# Nanobody substitutions at the RcsF interface

The target is RcsF, the Rcs stress response system protein from Shewanella.

Target sequence: MKVAFPVVSLSLLLLSGCSNYTFHSNLDKDEINNYFKPSQVTLYENRMPDAPYTALGMIEGTDCQIDENASPASVANARTDARRKAADKNANGIIMQKCAAIPEPAEGCFTRTLCIGQAIKVSGQ

Starting nanobody, numbered sequentially along the chain: QVQLVESGGGSVQAGGSLRLSCAASGNTFLLLTMGWFRQAPGKEREGVAALNVFEGNTYYADSVKGRFTVSLDNAKNTVYLQMNSLKPEDTALYYCAARHSMDAGTMLNPDAYAYWGQGTQVTVSA

Predicted starting complex, target first:
């Protein structure tokens, strides 16, 4: 009983100090352009922007496992690619319509993922 | 696996009309472009018409503009080619094709398409 209270209190202090995952936003600075540019694009999944917006066209983000021994394609990478393509159009948002794995090999990919959405520019952002 | 099945080919006299259909089945979600291509004997396969599944934008070869219309029934995953004012030079094997890209610059480029039907013959007699 007595030992458990001090240990619990110390664990709570360590949990407060373990918010280092907030520093996960301190990404690898050598890749800052690749991470920072896409991360400024807001994904609207199952929601719409709260402000007026201009449609900038449909975009598709992709991920492709080119090498049989490489990591499988992921939806997360397809989302990141979609953000990059939207940012290249000067978008600050994407109304995301659909992401999925493409279930068969094609065009040099062992696995492939795809995200499709509407690139947008939301006012006042 | 995506499967594309064409139908509606046949023989017709010059000035006539035909409507081709292409039904897509299997894993068809995220097909973003569907199109029609043709190949006459001794010639290269050429783009005829294509459309973007989401935006509805259509693209036509100059040789068919004003005569052919591509359209889509999303509920049936079926693309159509309405061919009017047919000419003998429209005689070819017509292929349906589909892909996961929306790139406008390659809409009529056969090398940019991943899935192909077996083709349906269109023959236009003088």
């Amino acid at each position: 009983m007595k030992v458990a209270f001090p240990v619990v209190s110390l664990s709570l202090l360590l949990l407060s100090g373990c918010s280092n995952y907030t520093f996960h936003s301190n990404l690898d600075k050598d890749e800052i352009n690749n991470y920072f540019k896409p991360s400024q694009v807001t994904l609207y999944e199952n929601r719409m922007p709260d402000a007026p917006y201009t449609a900038l066209g449909m975009i598709e983000g992709t991920d492709c496992q080119i090498d049989e021994n490489a990591s499988p394609a992921s939806v997360a990478n397809a989302r990141t690619d979609a953000r990059r393509k939207a940012a290249d159009k000067n978008a600050n948002g994407i109304i995301m319509q659909k992401c999925a794995a493409i279930p068969e090999p094609a065009e040099g990919c062992f696995t492939r993922t795809l995200c499709i959405g509407q690139a947008i520019k939301v006012s006042g952002q | 696996q995506v499967q594309l099945v064409e139908s509606g080919g046949g023989s017709v006299q010059a000035g006539g009309s035909l409507r081709l259909s292409c039904a897509a089945s299997g894993n068809t979600f995220l097909l973003l472009t569907m199109g029609w291509f043709r190949q006459a004997p001794g010639k290269e396969r050429e783009g005829v018409a294509a459309l973007n599944v989401f935006e509805g934008n259509t693209y036509y070869a100059d040789s068919v503009k004003g005569r052919f219309t591509v359209s889509l029934d999303n509920a049936k995953n079926t693309v159509y080619l309405q061919m009017n004012s047919l000419k003998p030079e429209d005689t070819a094997l017509y292929y349906c094709a589909a892909r996961h890209s929306m790139d406008a610059g390659t809409m009529l480029n056969p090398d940019a398409y991943a899935y192909w039907g077996q083709g349906t013959q269109v023959t236009v007699s003088a």

All structures and changes in binding described here come from computation, not from experiment.

## The CDR2 and CDR3 contacts

The first variant is E55G+Y115N, with the starting nanobody as the reference. In CDR2, binder Glu55 lies against target Met58 and hydrogen-bonds to its backbone, while in CDR3, binder Tyr115 hydrogen-bonds to target Glu104. The pair is predicted to destabilize the complex, and no reliable bound pose emerges. Glycine has no side chain to make the first bond, and asparagine may be too short for the second, but either loss could be responsible.

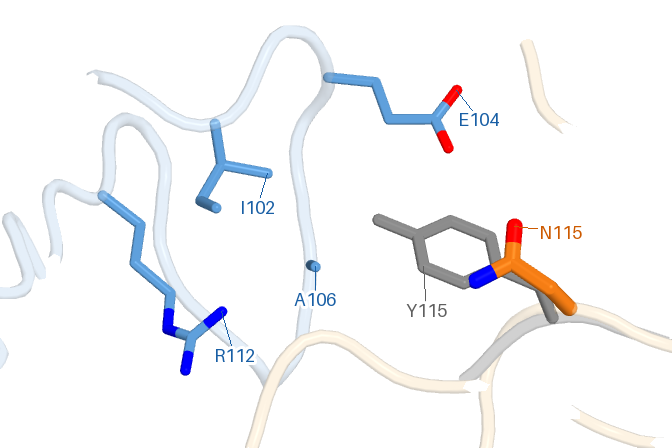
Y115N near target Ile102, Glu104, Ala106 and Arg112, with the old side chain in gray, the new one in orange and target residues in blue. Dashes in these pictures mark polar contacts in a single prediction; some don't hold up in repeat predictions, and the text doesn't count them.

M102L+A104P+A114Q changes three CDR3 positions. Binder Met102 rests on Met58, Ile59 and Ile116 in the target's strands, binder Ala104 has no consistent contact, and binder Ala114 only grazes target Glu107. The prediction is a less stable complex with an uncertain binding mode. Branched leucine may fit less well than flexible methionine, although the three effects cannot be separated here.

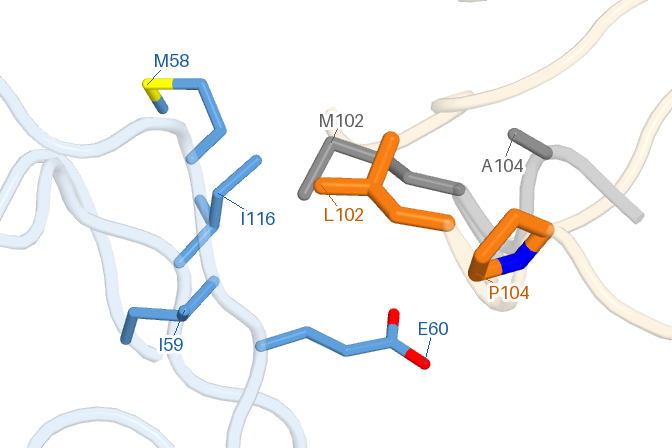
M102L and A104P, shown with target Met58, Ile59, Glu60 and Ile116.

## CDR1 on the target's strands

L30F puts an aromatic ring in place of binder Leu30, which sits against target Lys98, Ala100, Leu114 and Ile116. Predicted stability is essentially unchanged, so the reference stays. Phe30 picks up target Cys99 and Ile102 but gives up Ile116, and neighboring binder Phe29 loses its contact with target Ala100. This largely nonpolar patch apparently accepts a ring, with the gains and losses roughly canceling.

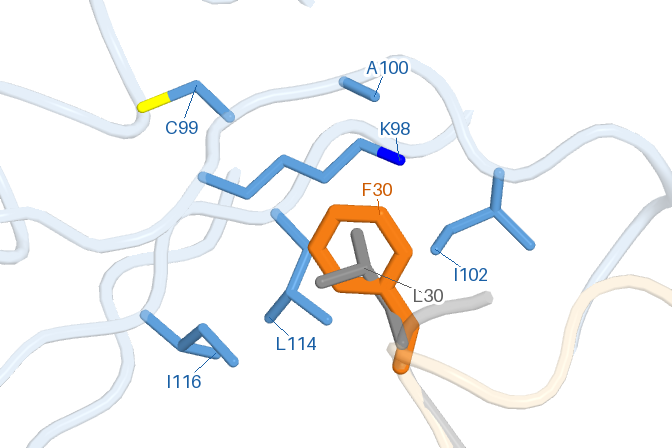
L30F among target Lys98, Cys99, Ala100, Ile102, Leu114 and Ile116.

## CDR3 position 101 and the neighboring loops

S101Y enlarges binder Ser101, which makes only a glancing contact with target Glu60. The substitution is predicted to destabilize the complex, and the nanobody can no longer be placed with confidence. The nearby target residues include the charged Glu60, Glu107 and Arg112, and a rigid, bulky ring may be hard to accommodate among them.

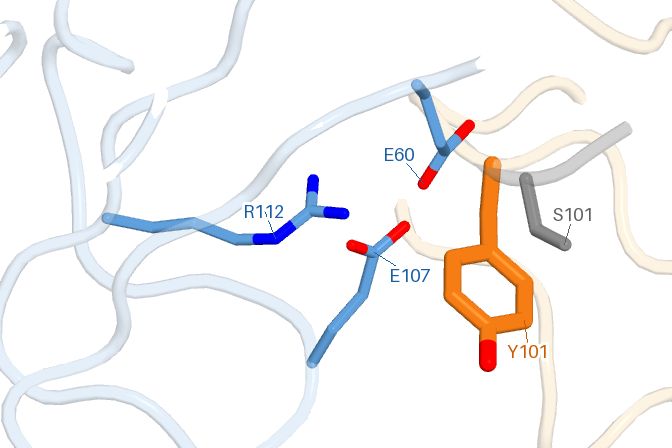
S101Y beside target Glu60, Glu107 and Arg112.

S101L replaces the same serine, at the edge of target Glu60, with an aliphatic side chain. A loss of stability is predicted here too, again without a dependable pose. Leucine and tyrosine both trade a small polar group for hydrophobic bulk, which may be what this charged neighborhood disfavors.

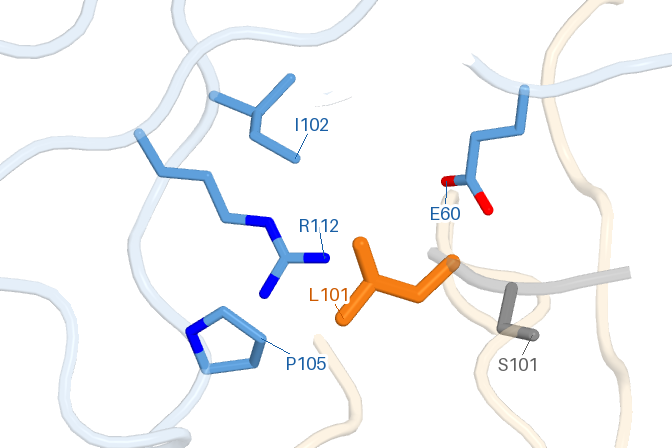
S101L with target Glu60, Ile102, Pro105 and Arg112.

N27L+F54W spans two loops. Binder Asn27 in CDR1 touches target Pro103, and binder Phe54 in CDR2 covers target Met58 and Ile116. Together the substitutions are expected to destabilize the complex, and the bound arrangement is unresolved. Tryptophan could be too large for its site, or the polar asparagine could help shape CDR1. The variant does not distinguish these possibilities.

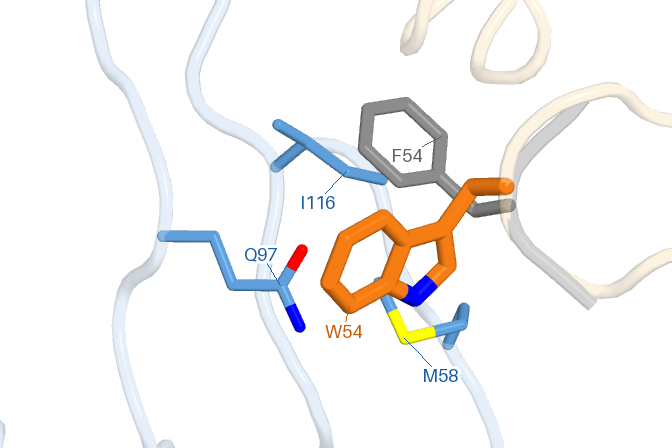
F54W near target Met58, Gln97 and Ile116, with the variant laid onto the earlier design's pose.

S101K puts a positive charge in place of binder Ser101 and its faint contact with target Glu60. The modelled complex is about as stable as the reference, and the substitution is not kept. Lys101 reaches target Glu107, and binder His100 gains a backbone hydrogen bond with target Arg112. Since the long lysine is tolerated where tyrosine and leucine are not, size alone is unlikely to be the limit. A flexible side chain with a charged tip probably suits the nearby glutamates, though it brings no net gain.

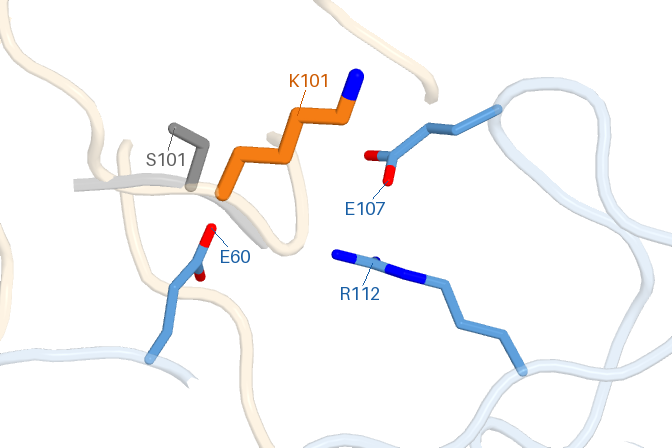
S101K with target Glu60, Glu107 and Arg112.

## Around target Ile102 and the strand surface

H100Q alters binder His100, whose ring leans on Ile102 in a target loop. This single substitution is predicted to destabilize the complex and leaves no trustworthy pose. Glutamine can still form hydrogen bonds, so the result suggests that the flat, compact shape of histidine matters beyond its polarity.

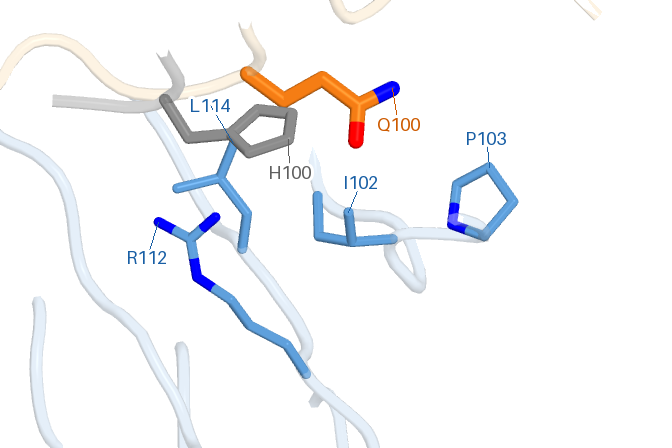
H100Q near target Ile102, Pro103, Arg112 and Leu114.

L30R+E55I+H100F touches all three CDRs. It replaces binder Leu30 on target Lys98, Ala100, Leu114 and Ile116, binder Glu55 with its bond to the target Met58 backbone, and binder His100 on target Ile102. The computed complex is destabilized, with no well-defined placement. Each substitution is a plausible cause: arginine brings positive charge to a greasy patch beside target Lys98, isoleucine has no side-chain hydrogen bonding, and phenylalanine lacks histidine's polar nitrogens.

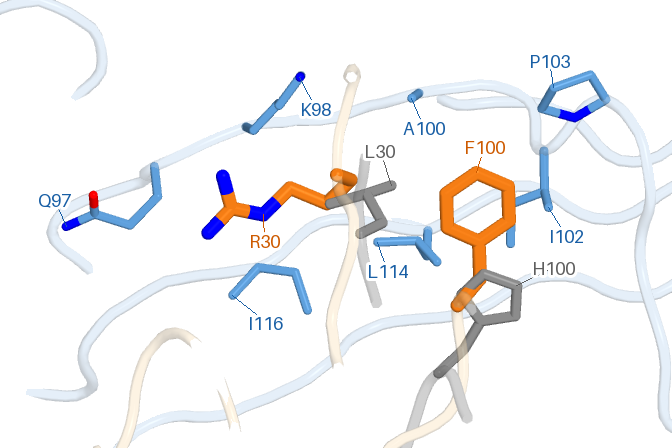
L30R and H100F with target Gln97, Lys98, Ala100, Ile102, Pro103, Leu114 and Ile116.

L30W+F54L+A114G again replaces binder Leu30 on that strand patch. It also changes binder Phe54, which lies over target Met58 and Ile116, and binder Ala114, which brushes target Glu107. This combination is predicted to stabilize the complex and becomes the reference. Trp30 keeps all of leucine's partners and adds target Cys99 and Ile102, while binder Phe29 lets go of target Ala100. Leu54 retains only target Met58, and Gly114 sits lightly against target Ala106. The broad indole ring, bridging the strands and the adjoining loop, is a likely contributor, but the gain belongs to the three substitutions together.

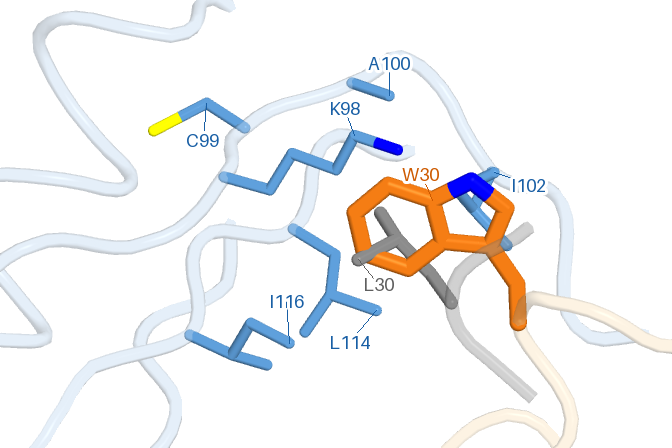
L30W against target Lys98, Cys99, Ala100, Ile102, Leu114 and Ile116.

## CDR2 at the backbone of target Met58

E55D shortens binder Glu55 by one methylene while keeping its charge. In the new reference, the glutamate still contacts target Met58 and hydrogen-bonds to its backbone. The predicted result is a large destabilization, with no credible bound pose. Negative charge alone is evidently not enough. Aspartate probably cannot reach the backbone from the same loop position, and it offers less surface to the methionine.

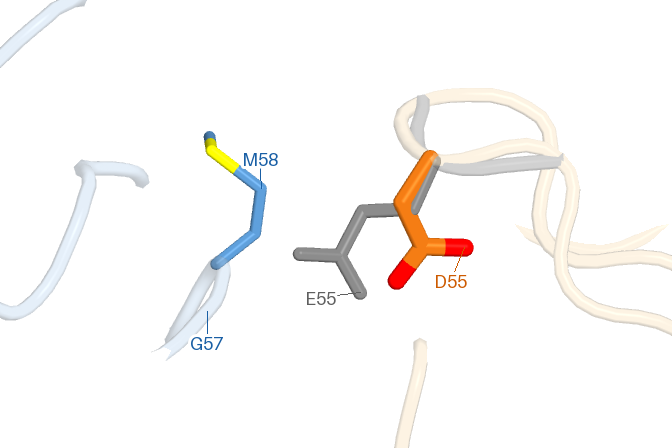
E55D near target Gly57 and Met58, with the variant laid onto the earlier design's pose.

E55P+G114L replaces the same glutamate at target Met58, along with binder Gly114, which just reaches target Ala106. Predicted stability falls sharply, and the nanobody's position becomes uncertain. Proline cannot make the glutamate's hydrogen bond and restricts the loop, while leucine may crowd the target's short helix. Their shares are unknown, but every variant that replaces Glu55 has fared worse than its reference.

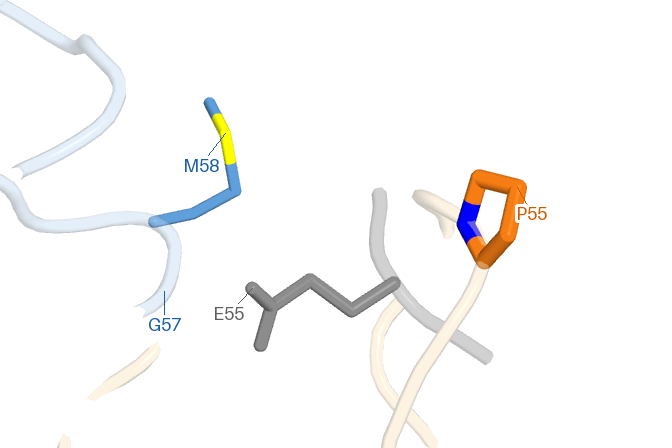
E55P near target Gly57 and Met58, with the variant laid onto the earlier design's pose.

## The CDR1 patch and the flanks of CDR3

W30I swaps binder Trp30 for a smaller, branched side chain. The tryptophan spans target Lys98, Cys99, Ala100, Ile102, Leu114 and Ile116. The substitution is predicted to destabilize the complex. Ile30 touches only target Ile102, and although binder Phe29 regains target Ala100 and binder Leu54 reaches target Ile116, these contacts do not appear to compensate. Leucine, phenylalanine and tryptophan all spread across this patch, so coverage seems to matter more than hydrophobicity alone.

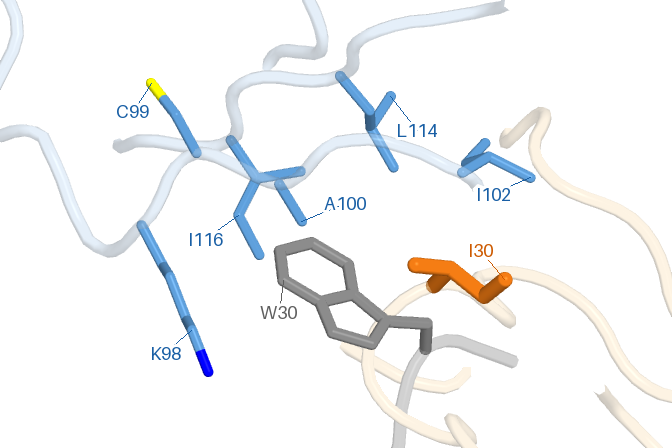
W30I with target Lys98, Cys99, Ala100, Ile102, Leu114 and Ile116.

A104P+Y113H changes binder Ala104 and Tyr113, two CDR3 residues with no lasting contact with the target. The pair is predicted to stabilize the complex greatly and is carried forward as the reference. Pro104 still makes no regular contact, and His113 only skims target Glu104 and Ala106, so the contacts do not explain the size of the gain. Proline may stiffen CDR3 in a favorable shape, or histidine may sit more comfortably beside the target, but neither is tested alone. A104P also appeared in the destabilizing M102L+A104P+A114Q variant, a reminder that a combined result is no verdict on each member.

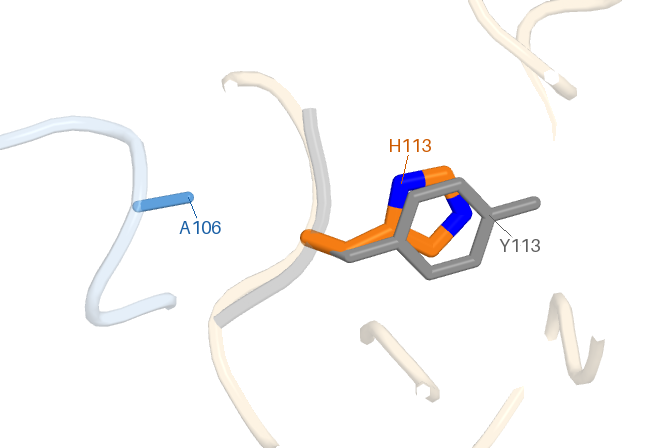
Y113H near target Ala106.

G105K adds a long, charged side chain at binder Gly105, which does not engage the target. The calculation shows no appreciable change in stability, and the reference keeps its glycine. Lys105 also stays clear of the target, presumably pointing into solvent.

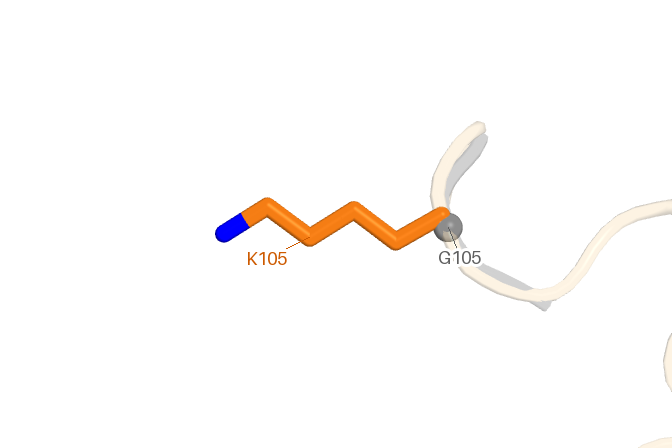
G105K, with no target residue close enough to be drawn.

## The edges of the contact patches

F29A removes the ring of binder Phe29, which in the current reference touches only target Lys98. The complex is predicted to be more stable, and this variant becomes the reference. Ala29 makes a backbone hydrogen bond with target Lys98. With binder Trp30 already covering the patch, the ring may have been contributing little, and removing it may let the CDR1 backbone settle against the target's strand.

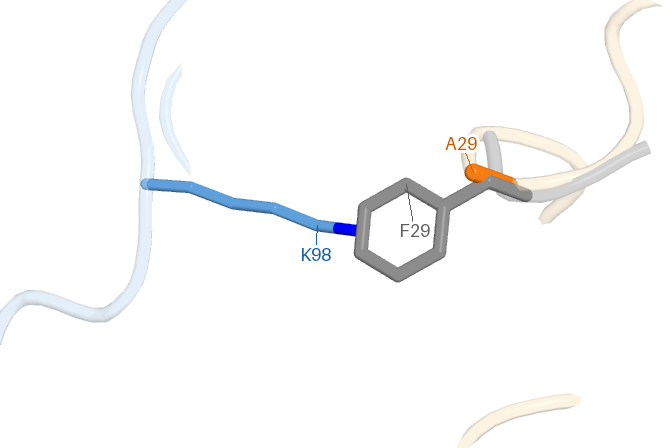
F29A beside target Lys98.

L54V+R99N shortens binder Leu54, which rests on target Met58, and binder Arg99, which lightly contacts target Glu104. A strong destabilization is predicted, with no convincing pose. Valine may fall short of the methionine, while asparagine removes a positive charge near the glutamate and could alter the base of CDR3. Either or both could account for the loss.

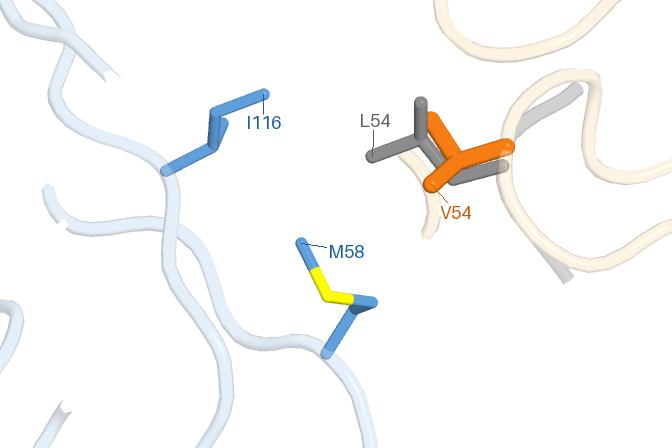
L54V near target Met58 and Ile116.

## What the predictions favor on RcsF

The best design overall is F29A+L30W+F54L+A104P+Y113H+A114G. It is predicted to form a far more stable complex than the starting nanobody, with a confidently modelled interface.

Its sequence: QVQLVESGGGSVQAGGSLRLSCAASGNTAWLLTMGWFRQAPGKEREGVAALNVLEGNTYYADSVKGRFTVSLDNAKNTVYLQMNSLKPEDTALYYCAARHSMDPGTMLNPDAHGYWGQGTQVTVSA

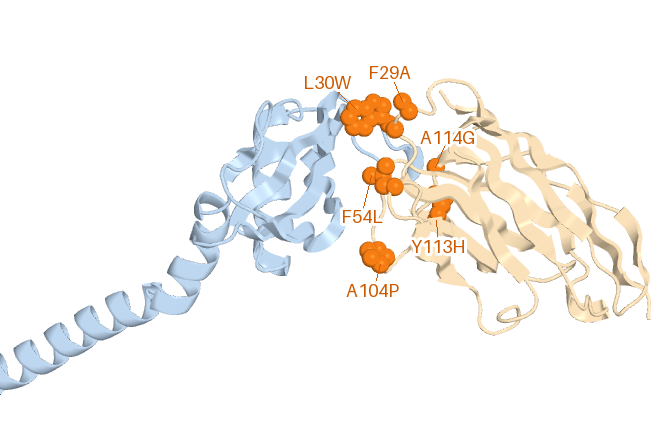
The whole final complex, with the target in pale blue, the binder in pale orange and the side chains that differ from the start as orange spheres.

In CDR1, the predictions favor a broad hydrophobic side chain at binder position 30. Tryptophan there covers target Lys98, Cys99, Ala100, Ile102 and Leu114, and isoleucine is a poor replacement. Beside it, a small residue at position 29 does better than phenylalanine and forms a backbone hydrogen bond with target Lys98.

In CDR2, the preference is for the full length of Glu55, bonded to the backbone of target Met58. Even aspartate is strongly disfavored. Binder Leu54 supplies nonpolar contact with the same methionine, while tryptophan and valine at that position appear only in destabilizing combinations.

In CDR3, binder His100 rests on target Ile102 and makes backbone hydrogen bonds with target Glu104 and Arg112, and glutamine does not replace it well. Position 101 is best kept polar, avoiding tyrosine and leucine, and its serine hydrogen-bonds to target Glu60. Binder Met102 lies along target Met58, Ile59 and Glu60, with a backbone bond to Glu60. Binder Gly114 forms a backbone bond with target Glu104, and binder Tyr115 lies against target Pro105. Larger residues at binder position 114 occur only in destabilizing combinations, so keeping it small is the cautious choice. The predictions also favor keeping binder Pro104 and His113 as a pair, even though they make little direct contact with the target.